Designing an antibody Fv against the ferric uptake regulation protein Fur

The target is Fur from Eubacteriales: MARKNFSEKREAIYSLIRNTKTHPSAEWVYQQLKDKYPNISLGTVYRNMAMFVEQGLIVSIGTVNGRERFDADTSLHAHFICDECEAVIDLDYLPYDRELDDSVALNTGHSVKNHSVFFHGKCRRCVEKSFI

The starting Fv, with heavy (H:) and light (L:) chains each numbered sequentially: VH: QVQLVQSGAEVKKPGSSVKVSCKASGGNFSDYDYSWVRQAPGQGLEWMGGIYLDEGLTNYAQKFQGRVTITADESTSTAYMELSSLRSEDTAVYYCARGEYIGIYSQYFDVWGQGTMVTVSS VL: QSVLTQPPSVSGAPGQRVTISCTGGNSNIGAGTLLHWYQQLPGAAPKLLIYGGNKRPSGVPDRFSGSQSGTSASLAITGLQADDEADYYCQSWNYLSLLIFFGGGTQLTVL

Predicted structure:
Amino acid sequence: MARKNFSEKREAIYSLIRNTKTHPSAEWVYQQLKDKYPNISLGTVYRNMAMFVEQGLIVSIGTVNGRERFDADTSLHAHFICDECEAVIDLDYLPYDRELDDSVALNTGHSVKNHSVFFHGKCRRCVEKSFI
Amino acid sequence: QVQLVQSGAEVKKPGSSVKVSCKASGGNFSDYDYSWVRQAPGQGLEWMGGIYLDEGLTNYAQKFQGRVTITADESTSTAYMELSSLRSEDTAVYYCARGEYIGIYSQYFDVWGQGTMVTVSS
Amino acid sequence: QSVLTQPPSVSGAPGQRVTISCTGGNSNIGAGTLLHWYQQLPGAAPKLLIYGGNKRPSGVPDRFSGSQSGTSASLAITGLQADDEADYYCQSWNYLSLLIFFGGGTQLTVL
């Protein structure tokens, strides 16, 4: 009985993260699920998200304004972080640049696994609001 | 404000069982997880187990596996710990504590009950 | 044999600074593991003192501070007062096994 309900909530947590393009925090996931699952606890959401990170189903992309943000797209891709509205936006048009890894390895002798790319600035929506 | 109020002191004979209650007030009982921690006279804190309330899961320290049962009643906002096959070394103060989270990797206890003295003597 | 190791006792004079260490073994999981501290006054229940390695809940004076590097944490008490005389416990949680660990406790004596 409890195991059945737990599996349903676990699947809902993962589905929400996978279907949300905003790179949510654990708190946001909790707030969104309270409507459908009024008795869902912070512990349920947090423990399942920790399990998803451990299993490689989601990845931490770092902290924005004190809150850890997560992405169910675990592929190597770039993000844009808006300093004004705190949005985390995929930069899908920007391919992963393996030549950067190769250049670092060649020039330093390090064995490079990968790199992460983050851009900071004012997102398009915030730029547009500035012209009103 | 959140409070955890435990049942009163108990004196028990070896081989019997004890069930201690922990009533939560001032908060949303079902939003949190609860643990039981005991302390023998002059000794440190010893975690016995906990209940992950929403999931309906319990987890027990290996030392108590098979003797401890932790339950909760959401309608009365009360957690329970039952310890069976009591021995003299089970004489201790038993605390309930509410689990809180900081990020997805860490749990701490933000609220503690006042403790329940259980004395096991022949 | 605690997963978390604390000195059994420390002492200091009023006004001085003392530190209490808490060291986790290599069996602790992940860089995200944080250590928490509780104060237990004589005859009282434990009370949250420091959480998340270095954060103070409301009502805890700033002369109590925590720091953490990896699985090792330190509680510092400055301006030591007679009513700081208590037992101090560190605590961790393993998010994979769901087990809670307490250190053995440190008795602070104010001389």

All structures and binding outcomes here come from prediction, and none has been measured.

Trial 1. Problem: True or false: threonine in place of H:Asp33 would cost the binder some binding. Solution: True, predicted binding falls sharply. This CDR-H1 aspartate forms a salt bridge with Arg47 on a Fur helix, and the variant cannot be placed reliably. Neutral threonine probably cannot replace that charge pairing.

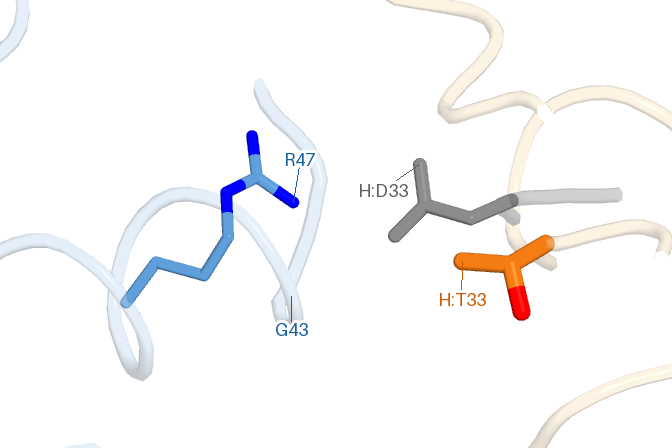
Threonine (orange) in place of H:Asp33 (gray), with Fur's Gly43 and Arg47 (blue). Each close-up shows one of several predicted models, with close polar atoms joined by dashes; a bond that most other predictions lack is treated as absent in the text.

Trial 2. Problem: Is it correct to say that the variant with lysine in place of L:Tyr95 outperforms the current lead? Solution: Incorrect; it is predicted to underperform badly. The CDR-L3 tyrosine rests against Fur's Ala50, while lysine yields no trustworthy complex. A flexible, charged side chain likely suits that small nonpolar surface poorly.

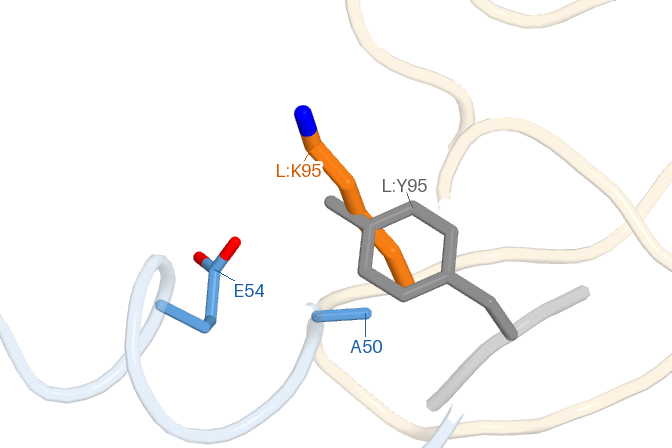
Lysine in place of L:Tyr95, with Fur's Ala50 and Glu54.

Trial 3. Problem: Does asparagine in place of H:Asp54 represent an improvement in binding? Solution: No, a large predicted regression. This CDR-H2 aspartate forms a salt bridge with Fur's Lys9, lies against Ile40 and Ser41, and hydrogen-bonds to Thr44 and the Ser41 backbone. Asparagine is similar in shape yet leaves the binding mode uncertain, suggesting that the charge matters.

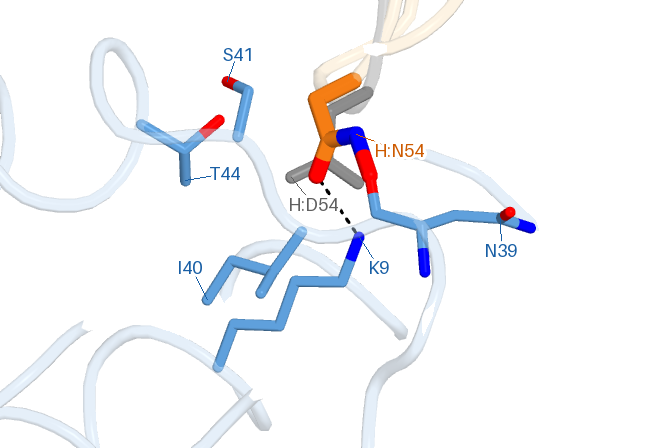
Asparagine in place of H:Asp54, with Fur's Lys9, Ser41 and Thr44.

Trial 4. Problem: I'm worried tyrosine in place of L:Trp93 might wreck binding. Should I be? Solution: No, it is predicted to enhance binding, and the variant becomes the current lead. The CDR-L3 tryptophan leans on Fur's Arg47, which tyrosine only grazes. A smaller ring may ease crowding, but the contacts alone do not explain the gain.

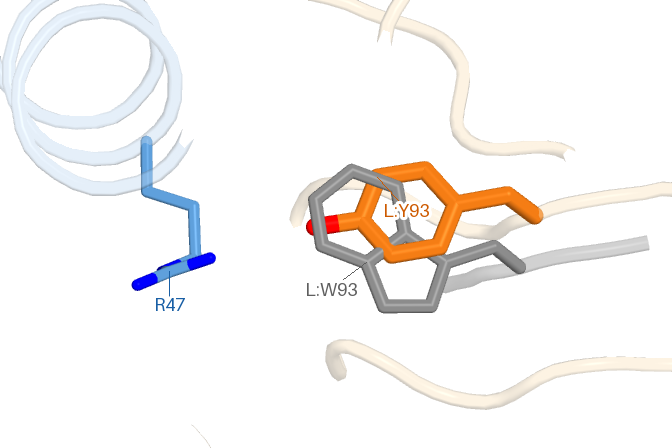
Tyrosine in place of L:Trp93, with Fur's Arg47.

Trial 5. Problem: I'm tempted to skip phenylalanine in place of H:Tyr101. Would that mean missing a better binder? Solution: Yes, keep it; modelled binding improves, and the mutation is carried forward. Both rings at this CDR-H3 position sit against Fur's Gly43 and Tyr46. Removing the hydroxyl exchanges a hydrogen bond to Fur's Arg47 for packing against it, so a less polar ring may fit better here.

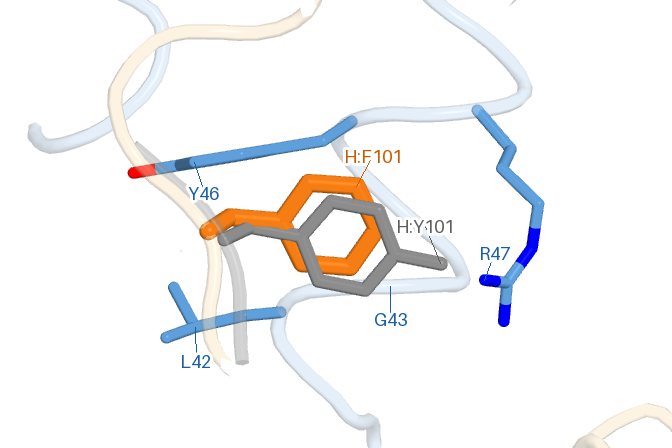
Phenylalanine in place of H:Tyr101, with Fur's Gly43, Tyr46 and Arg47.

Trial 6. Problem: True or false: glycine in place of H:Asp31, together with tyrosine in place of H:Phe101, would cost some binding. Solution: False; predicted binding is about the same, and the current lead stands. In CDR-H1, glycine trades a salt bridge with Fur's Lys34 for glancing contact with Asn39, Ser41 and Leu42. Tyrosine restores the hydrogen bond to Fur's Arg47. Since phenylalanine was favored before, the mutations may offset each other.

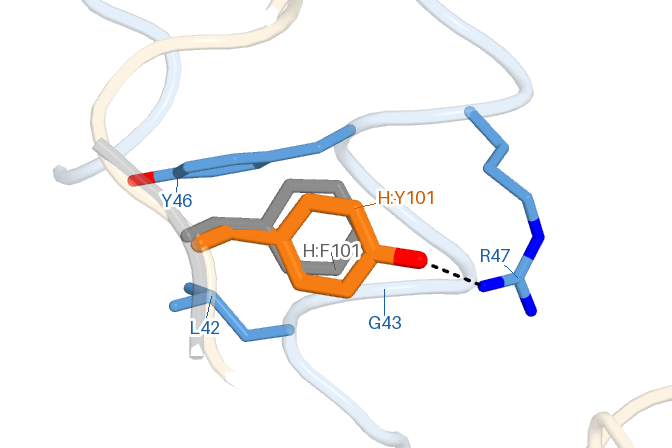
Tyrosine in place of H:Phe101, with Fur's Gly43, Tyr46 and Arg47.

Trial 7. Problem: Is it correct to say that the variant with asparagine in place of H:Tyr105 outperforms the current lead? Solution: Incorrect; computed binding is far worse. The CDR-H3 tyrosine lies against Fur's strand residue Glu68 and hydrogen-bonds to it, whereas asparagine, probably too short, makes no lasting contact. H:Phe101 also loses its packing with Fur's Arg47. New CDR-H1 contacts with Fur's Tyr30 and Leu42 do not compensate.

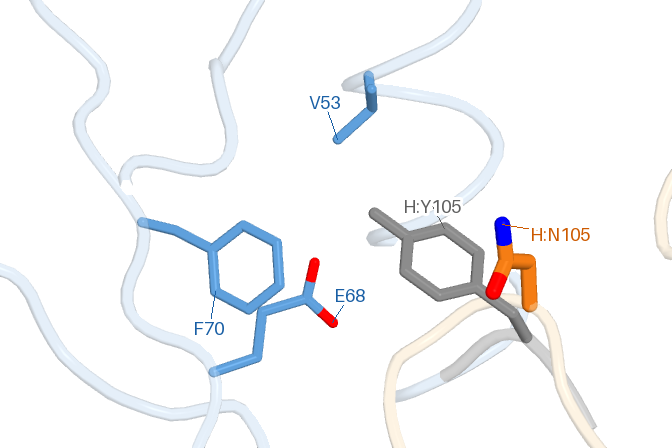
Asparagine in place of H:Tyr105, with Fur's Val53, Glu68 and Phe70.

Trial 8. Problem: Does valine in place of H:Asp54 represent an improvement in binding? Solution: No, a severe predicted regression, with no dependable bound structure. Valine can reproduce neither the salt bridge to Fur's Lys9 nor the side-chain hydrogen bonds to Ser41 and Thr44. With both polar and nonpolar neutral replacements faring badly, this site appears to need the carboxylate.

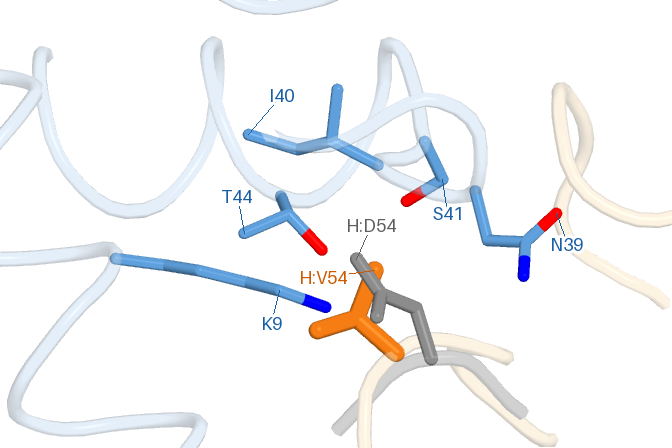
Valine in place of H:Asp54, with Fur's Lys9, Ser41 and Thr44.

Trial 9. Problem: I'm worried proline in place of L:Leu96 might wreck binding. Should I be? Solution: Yes, binding is predicted to worsen greatly. Leucine rests on Fur's Glu54; proline keeps no stable contact, although L:Tyr95 now meets that glutamate. H:Phe101 loses its packing with Fur's Arg47, and H:Tyr105 lets go of Glu68. Proline's constrained backbone may reshape CDR-L3 and shift the wider interface.

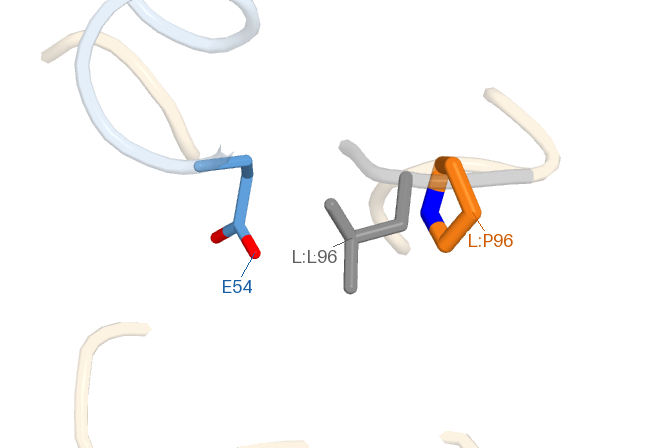
Proline in place of L:Leu96, with Fur's Glu54.

Trial 10. Problem: I'm tempted to skip leucine in place of H:Ile104. Would that mean missing a better binder? Solution: No, drop it; predicted binding declines. Both isomers nestle against Fur's hydrophobic patch of Tyr46, Met49, Ala50 and Phe70. However, neighboring H:Tyr105 loses its hold on Fur's Glu68, even as L:Tyr95 gains a hydrogen bond to Fur's Glu54. Isoleucine's branching may position CDR-H3 better.

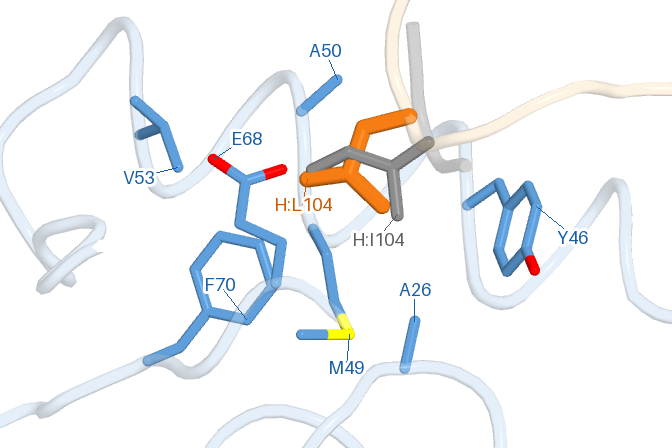
Leucine in place of H:Ile104, with Fur's Tyr46, Met49, Ala50 and Phe70.

Trial 11. Problem: True or false: phenylalanine in place of H:Asp31 would cost some binding. Solution: False; modelled binding is roughly retained, and the current lead stays. The salt bridge with Fur's Lys34 gives way to ring packing against its loop residue Asn39. Either the bridge contributes little or the new contact makes up for it.

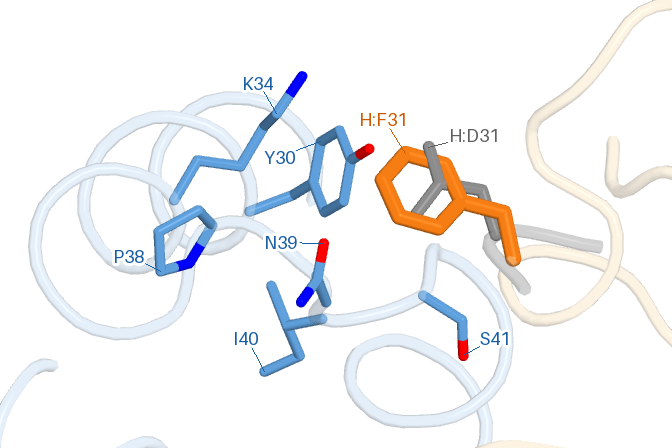
Phenylalanine in place of H:Asp31, with Fur's Lys34 and Asn39.

Trial 12. Problem: Is it correct to say that the variant with leucine in place of H:Tyr52 outperforms the current lead? Solution: Incorrect; predicted performance is on par, and the mutation is not kept. Both side chains at this CDR-H2 position lie against Fur's Arg47, suggesting that nonpolar bulk suffices without a ring or hydroxyl.

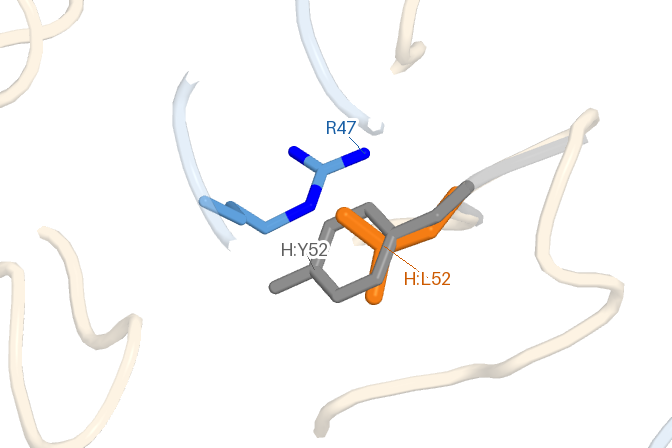
Leucine in place of H:Tyr52, with Fur's Arg47.

Trial 13. Problem: Does asparagine in place of H:Glu55, together with phenylalanine in place of L:Tyr95, represent an improvement in binding? Solution: No, a major predicted regression, with no convincing bound arrangement. In the current lead, the CDR-H2 glutamate touches Fur's Thr44 and forms a salt bridge with Arg47, while the tyrosine covers Ala50. Losing the charge is a plausible cause, but neither mutation is tested alone.

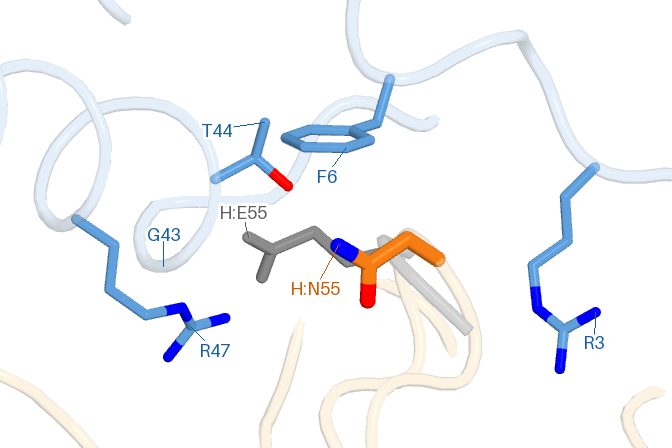
Asparagine in place of H:Glu55, overlaid on the earlier design's pose, with Fur's Phe6, Thr44 and Arg47.

Trial 14. Problem: I'm worried glycine in place of H:Asp31, together with aspartate in place of H:Gly103, might wreck binding. Should I be? Solution: No, binding is expected to improve, and both mutations are kept. Glycine again gives up the bridge to Fur's Lys34 and brushes Asn39, Ser41 and Leu42. Position 103 in CDR-H3 only skims Fur's Tyr46 before and after, and H:Phe101 loses its packing with Fur's Arg47. These contacts do not explain the gain, and neither mutation can take sole credit.

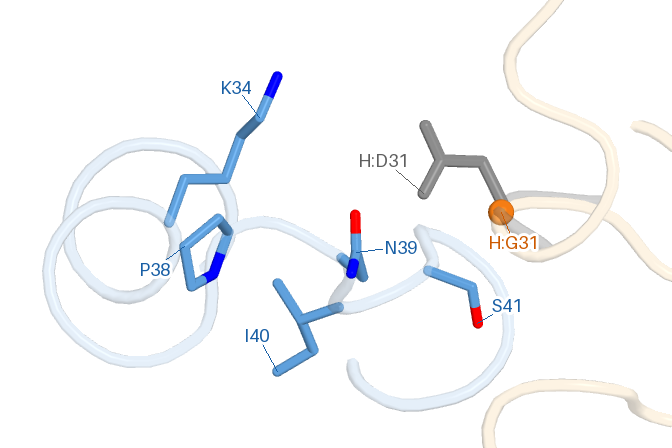
Glycine in place of H:Asp31, with Fur's Lys34, Asn39 and Ser41.

The best design overall comes from trial 14 and carries H:Gly31, H:Phe101, H:Asp103 and L:Tyr93. Its interface is modelled with confidence, and it is predicted to bind far better than the starting Fv.

Its sequence: VH: QVQLVQSGAEVKKPGSSVKVSCKASGGNFSGYDYSWVRQAPGQGLEWMGGIYLDEGLTNYAQKFQGRVTITADESTSTAYMELSSLRSEDTAVYYCARGEFIDIYSQYFDVWGQGTMVTVSS VL: QSVLTQPPSVSGAPGQRVTISCTGGNSNIGAGTLLHWYQQLPGAAPKLLIYGGNKRPSGVPDRFSGSQSGTSASLAITGLQADDEADYYCQSYNYLSLLIFFGGGTQLTVL

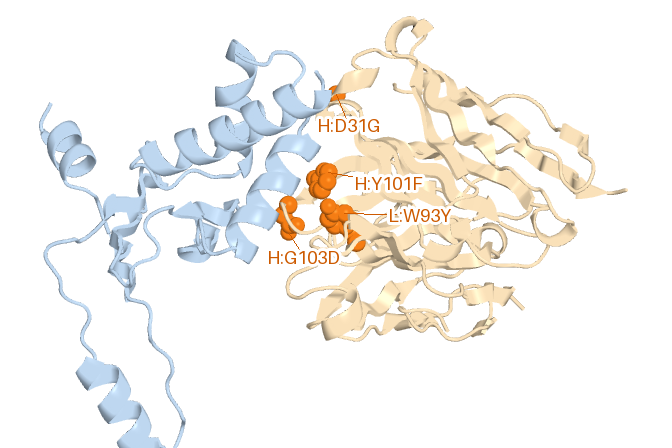
The final complex, with Fur in pale blue, the binder in pale orange and side chains that differ from the start as orange spheres.

Against Fur, the predictions favor acidic side chains facing its basic residues: H:Asp33 and probably H:Glu55 at Arg47, and H:Asp54 at Lys9, with hydrogen bonds to Fur's Ser41 and Thr44. They also favor a well-shaped, largely hydrophobic CDR-H3 contact surface, with H:Phe101 on Fur's Gly43 and Tyr46, H:Ile104 on the patch around Met49 and Phe70, and H:Tyr105 reaching Glu68. In the light chain, they favor the ring of L:Tyr95 on Fur's Ala50, L:Leu96 on Glu54, and the smaller L:Tyr93 over tryptophan.

Heavy-chain positions 31 and 52 appear more forgiving. The changes to avoid, by these predictions, are neutralizing H:Asp33 or H:Asp54, replacing H:Glu55 and L:Tyr95 together, shortening H:Tyr105, altering the branching of H:Ile104, and putting lysine in place of L:Tyr95 or proline in place of L:Leu96.